Client: The target is a CdiI immunity protein domain-containing protein from Streptomyces: MPETAIGGWLTVLADHLKRSIEEGDVPEPSSPQTHWEWHARFPETAQLLGGWFSQDIVDEFPDHDAAVSDYATTTHPQLVARLVGELHELLALPCLDEGDYALAAAELGMEVGPPEPFSHGAWFQSVATALSST

The starting nanobody, numbered sequentially along its chain: QVQLVESGGGLVQAGGSLRLSCAASGFTISNAFAAWYRQAPGKEREWVAAIERDDSDIKYADSVKGRFTISRDNAKNTVYLQMNSLKPEDTAVYYCYVLSDKEYWGQGTQVTVSA

The two are predicted to dock like this:
Amino acid sequence: MPETAIGGWLTVLADHLKRSIEEGDVPEPSSPQTHWEWHARFPETAQLLGGWFSQDIVDEFPDHDAAVSDYATTTHPQLVARLVGELHELLALPCLDEGDYALAAAELGMEVGPPEPFSHGAWFQSVATALSST
Amino acid sequence: QVQLVESGGGLVQAGGSLRLSCAASGFTISNAFAAWYRQAPGKEREWVAAIERDDSDIKYADSVKGRFTISRDNAKNTVYLQMNSLKPEDTAVYYCYVLSDKEYWGQGTQVTVSA
Repeated sequence: MPETAIGGWLTVLADHLKRSIEEGDVPEPSSPQTHWEWHARFPETAQLLGGWFSQDIVDEFPDHDAAVSDYATTTHPQLVARLVGELHELLALPCLDEGDYALAAAELGMEVGPPEPFSHGAWFQSVATALSST
Repeated sequence: QVQLVESGGGLVQAGGSLRLSCAASGFTISNAFAAWYRQAPGKEREWVAAIERDDSDIKYADSVKGRFTISRDNAKNTVYLQMNSLKPEDTAVYYCYVLSDKEYWGQGTQVTVSA
């Protein structure tokens, strides 16, 4: 994974700590709150979701698995590994429910929802699982 | 070793009931997405019911809504599908699916509903 991806994580963590210290009485969020926080923490997830699951791209693939496969075969292995790590981190964020996963997906650029019966959270896990075995 | 074993299938008359069981070995199902699928002869496999990792959401295919119930028993490490008011079109091989560190499928159990 390029140092940019690692730098993105450190930047998001540092900004959260700095903001908490400076504001004092503002509740600390358990997950990203703003567009930039989501994209800073999950940049490769945004690349997958915005690049392969936008309305403009959906007609190029017969199903979700084909789109994920295309991402994996056309993306450097280090970035695919970064995506898997990001998905695991997203799923480990505390106090998120399936509605929160749907909002995160939309914020990260996903316009074509997951295939039935998968919710966004279950689908994120299925992608991470599938790409971990490669 | 992760293993899923379905049981409870069989022959039943229309209007009858069956309960399918899916027993997991090698991991705990309490934090795993689980689903039931079915495949009738000559047809594609289709999903029937799904239950989220924390039981927060349950989904049913329209064709079985109100008749089938998916549930989980963490103490027995087992997912169930209660099938009521069975119809001949419910005839299929039913497969259990669990998503954990990998995607796991059971071997399937036959359900046959006679008119």

Consultant: Everything I say about structure and binding comes from computed predictions, not measurements.

Client: The first candidate has Glu52→Phe and Leu99→Arg. Binder Glu52, in CDR2, hydrogen-bonds to target Ser119 and lies against Glu98; Leu99, in CDR3, packs on the target's helical Gln125 and Ser126. Is it an upgrade?

Consultant: No, it's a large predicted downgrade, with no reliable pose. Phenylalanine cannot make that hydrogen bond, and arginine may suit the helix contact poorly.

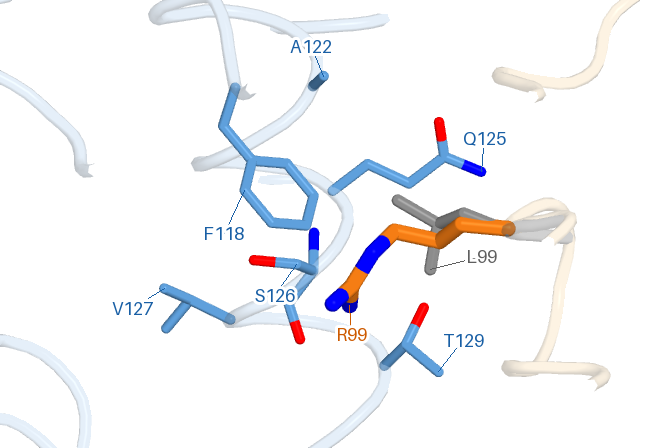
Leu99→Arg near target Gln125 and Ser126, with the old side chain gray, the new one orange and the target blue. These views use one predicted model apiece and draw its polar contacts as dashes; the text follows the consensus of the predictions, so the two can differ.

Client: Next come Tyr97→Trp and Asp101→Tyr, in CDR3. Tyr97 rests on target Phe118, and Asp101 grazes target Thr129. Has binding improved?

Consultant: No, predicted binding declines sharply, and the placement is uncertain. Both side chains grow, so crowding is possible.

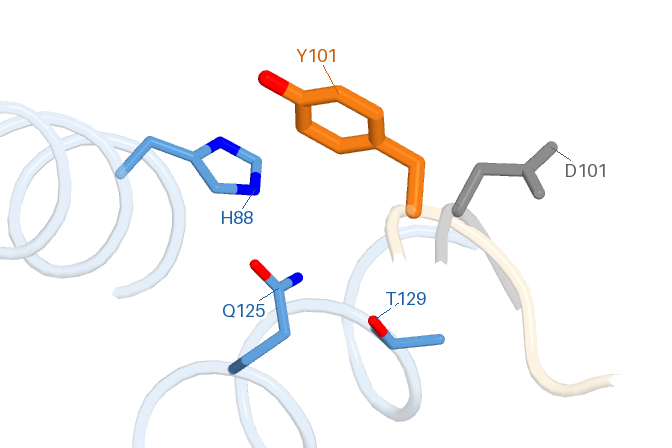
Asp101→Tyr near target Gln125 and Thr129.

Client: In CDR2, Arg53 hydrogen-bonds to target Tyr101, while Leu99 meets the helix. Do Arg53→Lys and Leu99→Phe reduce affinity?

Consultant: Yes, they greatly reduce predicted affinity, leaving no convincing pose. Lysine keeps the charge, so a rigid ring in place of leucine is suspect, though neither substitution is isolated.

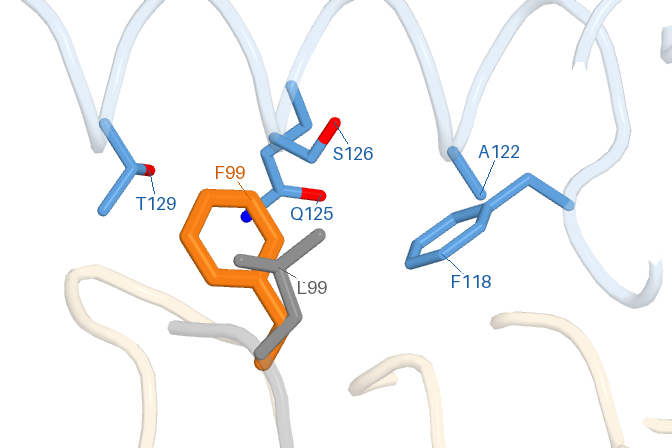
Leu99→Phe near target Gln125 and Ser126.

Client: Explain what Tyr97→Gln and Ser100→Leu do. Tyr97 contacts target Phe118, and the backbone of Ser100 hydrogen-bonds to target Gln125.

Consultant: They severely impair modelled binding, with no dependable pose. Losing the ring may remove packing, and leucine's bulk may shift the loop.

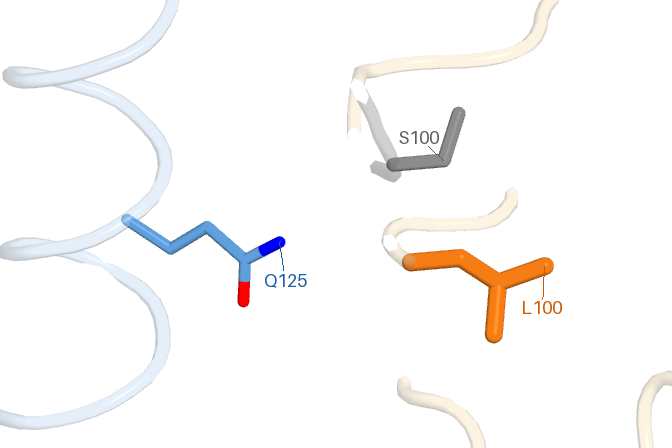
Ser100→Leu near target Gln125.

Client: Is Glu52→Asp with Leu99→Ala an upgrade? Both shorten side chains, at target Ser119 and at Gln125 and Ser126 respectively.

Consultant: No, it's a steep predicted downgrade, without a settled pose. Aspartate keeps a negative charge that could repel target Glu98, and alanine probably covers too little helix.

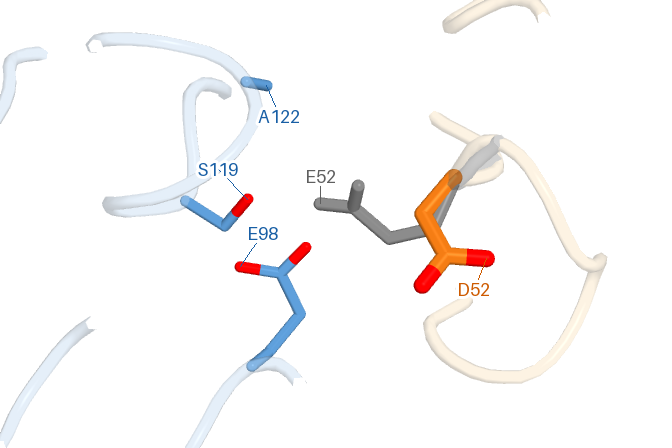
Glu52→Asp near target Glu98 and Ser119.

Client: Phe33, in CDR1, packs on target Pro117, Phe118 and Ala122; Glu52 sits by target Glu98. With Phe33→Leu and Glu52→Arg, has binding improved?

Consultant: No, computed binding falls heavily, and no trustworthy pose emerges. Arginine could complement Glu98, but any benefit may be outweighed by its length or the lost aromatic ring.

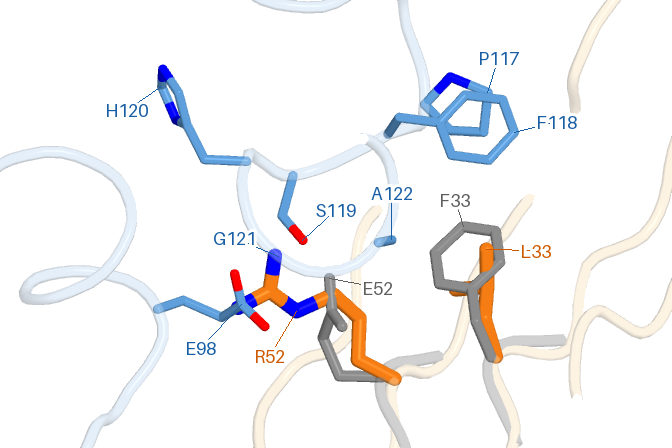
Phe33→Leu and Glu52→Arg near target Glu98, Pro117 and Phe118.

Client: Do Ser100→Thr and Lys102→Ser reduce affinity? Ser100 bonds through its backbone to target Gln125; Lys102, also in CDR3, brushes target Thr129.

Consultant: No, they raise predicted affinity, and this candidate becomes the parent. The backbone of Thr100 bonds to both Gln125 and Thr129, while Ser102 stays peripheral. Threonine's branching may steady the loop, though either substitution could contribute.

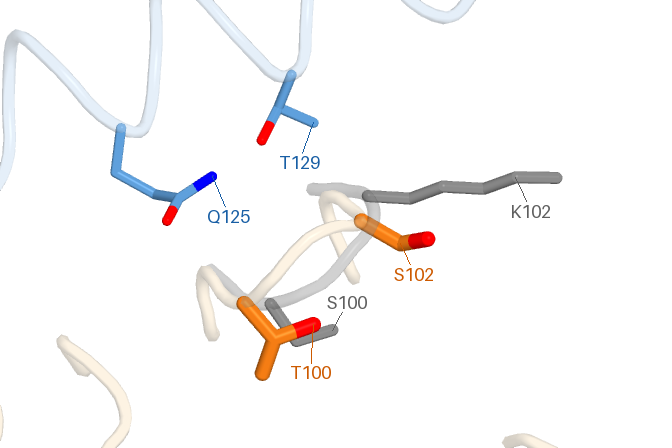
Ser100→Thr and Lys102→Ser near target Gln125 and Thr129.

Client: Explain what Glu52→Tyr and Ser102→Gln do. Glu52 still bonds to target Ser119 beside Glu98, and Ser102 skims target Thr129.

Consultant: They enhance predicted binding, giving a new parent. Tyr52 packs on target Gly121 and Ala122 and hydrogen-bonds to Gly121's backbone; Gln102 remains marginal. Binder Asp57 takes over the Ser119 bond, though near Glu98's like charge, and Arg53 adds a bond to target Leu91's backbone. Binder Lys59 loses its bond to target Pro117's backbone, and Tyr97 its packing on Phe118. Covering the helix's small residues plausibly outweighs those losses.

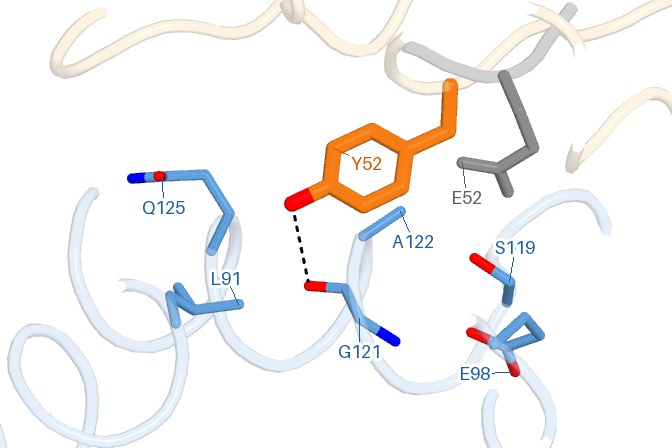
Glu52→Tyr near target Glu98, Gly121 and Ala122.

Client: Is Tyr52→Ser with Arg53→Leu an upgrade? Tyr52 covers target Gly121 and Ala122, and Arg53 bonds to target Leu91 and Tyr101.

Consultant: Yes, it's a predicted upgrade, and the new parent. Arginine's bonds are gone, but Leu53 now covers Gly121 and Ala122, while Ser52 hydrogen-bonds to target Glu98. The pair seems to divide the work: a hydrophobe for the helix, a neutral hydroxyl for the acid.

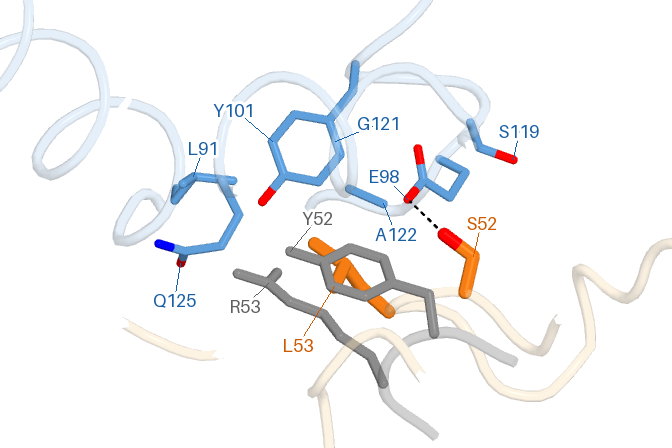
Tyr52→Ser and Arg53→Leu near target Glu98, Gly121 and Ala122.

Client: Asp57, in CDR2, bonds to target Ser119 and lies against Glu98; Asp101 lightly touches target Gln125 and Thr129. With Asp57→His and Asp101→Tyr, has binding improved?

Consultant: No, predicted binding drops sharply, with no reliable pose. Histidine may forfeit the Ser119 bond, but Asp101→Tyr also featured in an earlier decline.

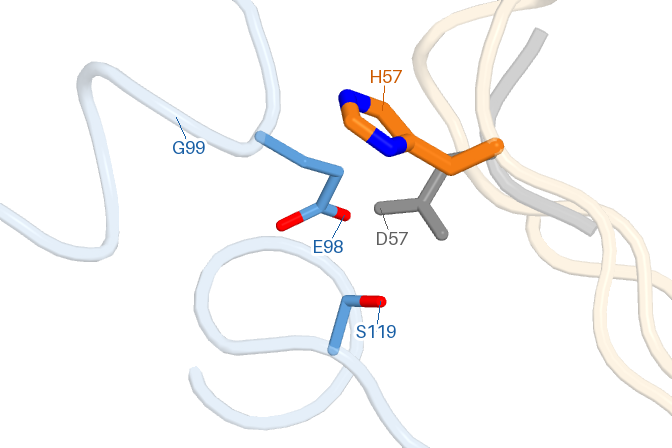
Asp57→His near target Glu98 and Ser119.

Client: Do Asp54→Asn and Leu99→Phe reduce affinity? Asp54, in CDR2, touches target Glu98 near target Asp97; Leu99 now spans target Gln125, Ser126 and Thr129.

Consultant: Yes, expected affinity is much lower, and the pose is unresolved. Asparagine should ease repulsion, so suspicion again falls on the ring at 99.

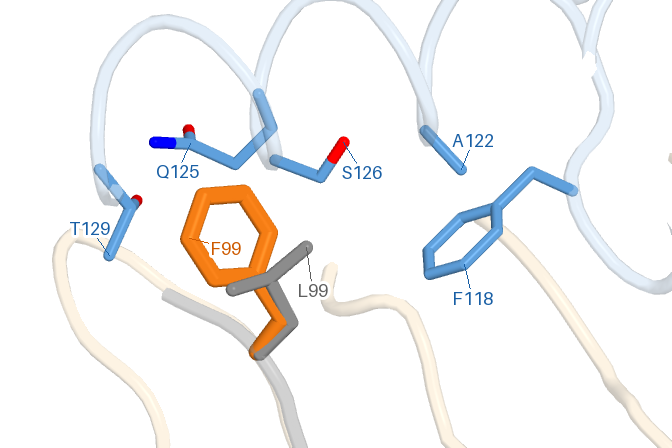
Leu99→Phe near target Gln125, Ser126 and Thr129.

Client: Explain what Phe33→Tyr and Leu99→Asn do. Phe33 sits on target Pro117, Phe118 and Ala122, and Leu99 on the helix.

Consultant: They badly impair predicted binding, with no credible placement. Both add polar groups, which may be costly to bury without hydrogen-bond partners.

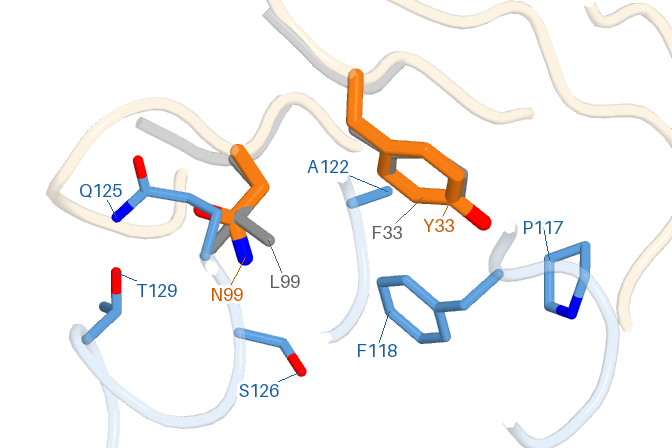
Phe33→Tyr and Leu99→Asn near target Pro117, Phe118 and Gln125.

Client: Is Asp54→Tyr with Leu99→Lys an upgrade? Asp54 borders target Asp97 and Glu98, and Leu99 lies along target Gln125, Ser126 and Thr129.

Consultant: No, it's a major predicted downgrade, lacking a firm pose. Lysine brings charge to an uncharged patch, and tyrosine may crowd the acidic loop.

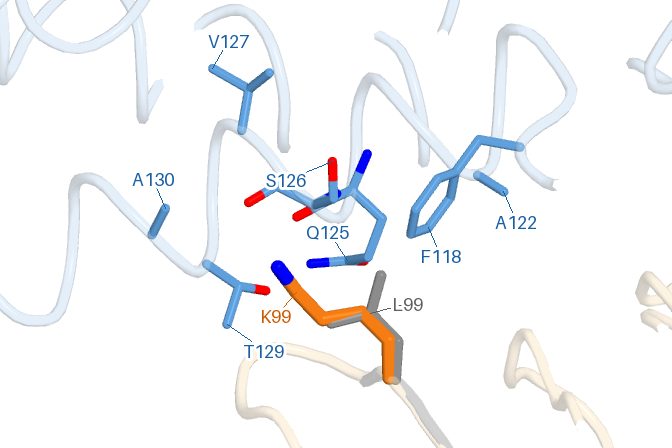
Leu99→Lys near target Gln125, Ser126 and Thr129.

Client: Tyr97 now only grazes target Phe118, as Asp101 does target Gln125 and Thr129. With Tyr97→Met and Asp101→Asn, has binding improved?

Consultant: No, modelled binding declines greatly. Met97 makes no lasting target contact, and Asn101 keeps the same faint ones. The contacts don't explain this; perhaps the original residues support CDR3's shape.

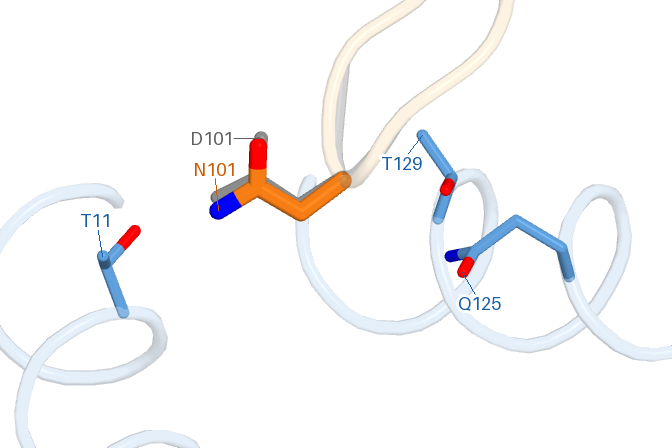
Asp101→Asn near target Gln125 and Thr129.

Client: Do Phe33→Gly and Leu99→Phe reduce affinity? Phe33 covers target Pro117, Phe118 and Ala122, with Leu99 further along the helix.

Consultant: Yes, they cut predicted affinity drastically, leaving no dependable pose. Glycine probably leaves a gap that a ring at 99 cannot fill.

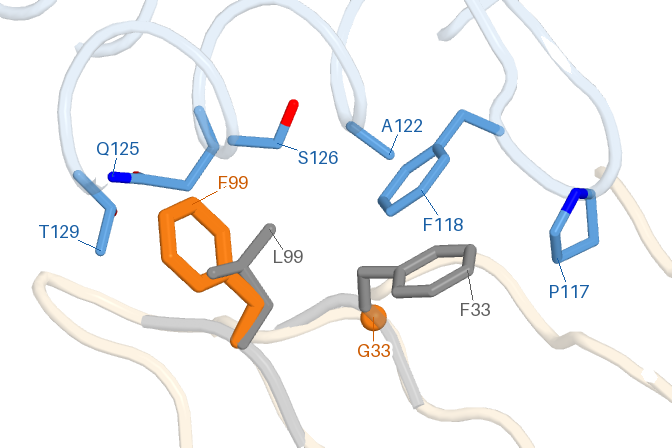
Phe33→Gly and Leu99→Phe near target Pro117, Phe118 and Ser126.

Client: Explain what Phe33→Val and Tyr97→Ser do. Phe33 packs on the target's Pro117 and Phe118 patch, and Tyr97 skirts it.

Consultant: They strongly impair computed binding, and the placement is uncertain. Removing both rings likely leaves that hydrophobic patch poorly covered.

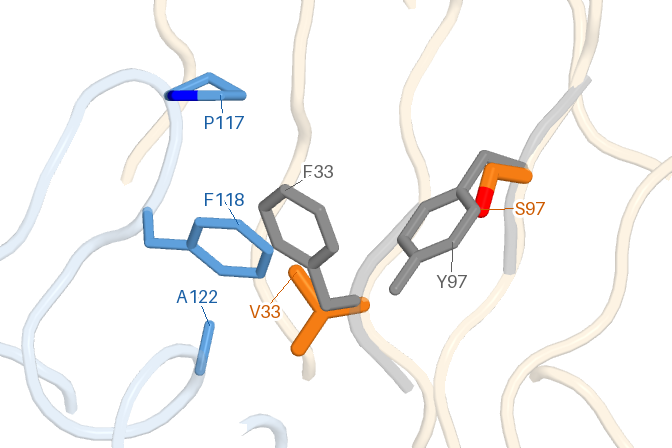
Phe33→Val and Tyr97→Ser near target Pro117, Phe118 and Ala122.

Client: Is Thr100→Ser with Gln102→Lys an upgrade? Thr100's backbone bonds to target Gln125 and Thr129, and Gln102 brushes Thr129.

Consultant: No, restoring these starting residues is a large predicted downgrade. Their local contacts persist, but Ser52 loses its bond to target Glu98, and Asp57 its bond to target Ser119 and its closeness to Glu98. CDR3 may therefore influence how CDR2 sits.

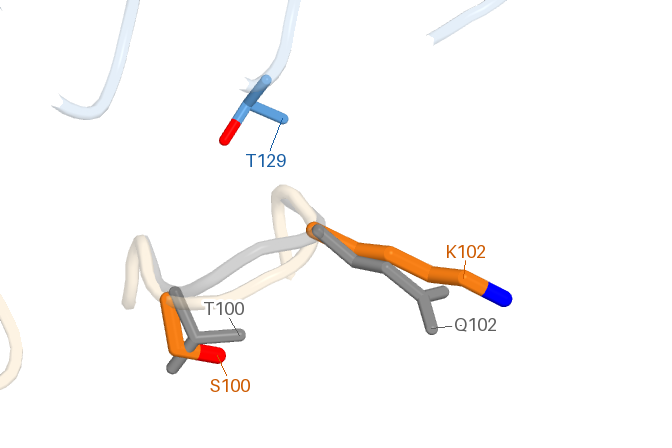
Thr100→Ser and Gln102→Lys near target Thr129.

Client: Which design is best overall?

Consultant: The one carrying Glu52→Ser, Arg53→Leu, Ser100→Thr and Lys102→Gln. It is predicted to bind far better than the start, with a confidently modelled interface: QVQLVESGGGLVQAGGSLRLSCAASGFTISNAFAAWYRQAPGKEREWVAAISLDDSDIKYADSVKGRFTISRDNAKNTVYLQMNSLKPEDTAVYYCYVLTDQEYWGQGTQVTVSA

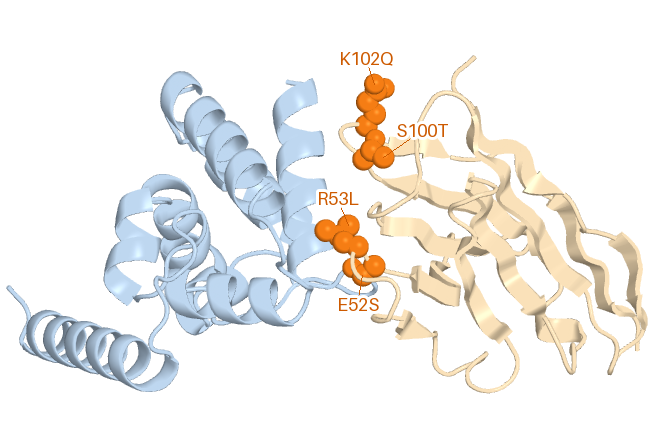
The final complex, with the target pale blue, the binder pale orange and side chains that differ from the start as orange spheres.

Client: What does this target want from a binder?

Consultant: The predictions favor hydrophobic cover on its loop and helix. Binder Phe33 covers target Pro117, Phe118 and Ala122, with Trp47, Ala50 and Lys59 also against Pro117 and Lys59 bonding to Phe118's backbone. Binder Leu53 covers target Gly121 and Ala122, and Leu99 spans Gln125, Ser126 and Thr129.

Around that, they favor compact hydrogen-bonding residues: binder Ser52 for target Glu98, Asp57 for Ser119, and Thr100, whose backbone meets Gln125 and Thr129, with glutamine at 102.

They argue against replacing binder Phe33, Tyr97, Leu99 or Asp101, or restoring Ser100 and Lys102 together. Candidates removing the like charges at binder Asp54 or Asp57 brought no predicted gain either. Substitutions always came in pairs, however, so each single-position preference remains an inference.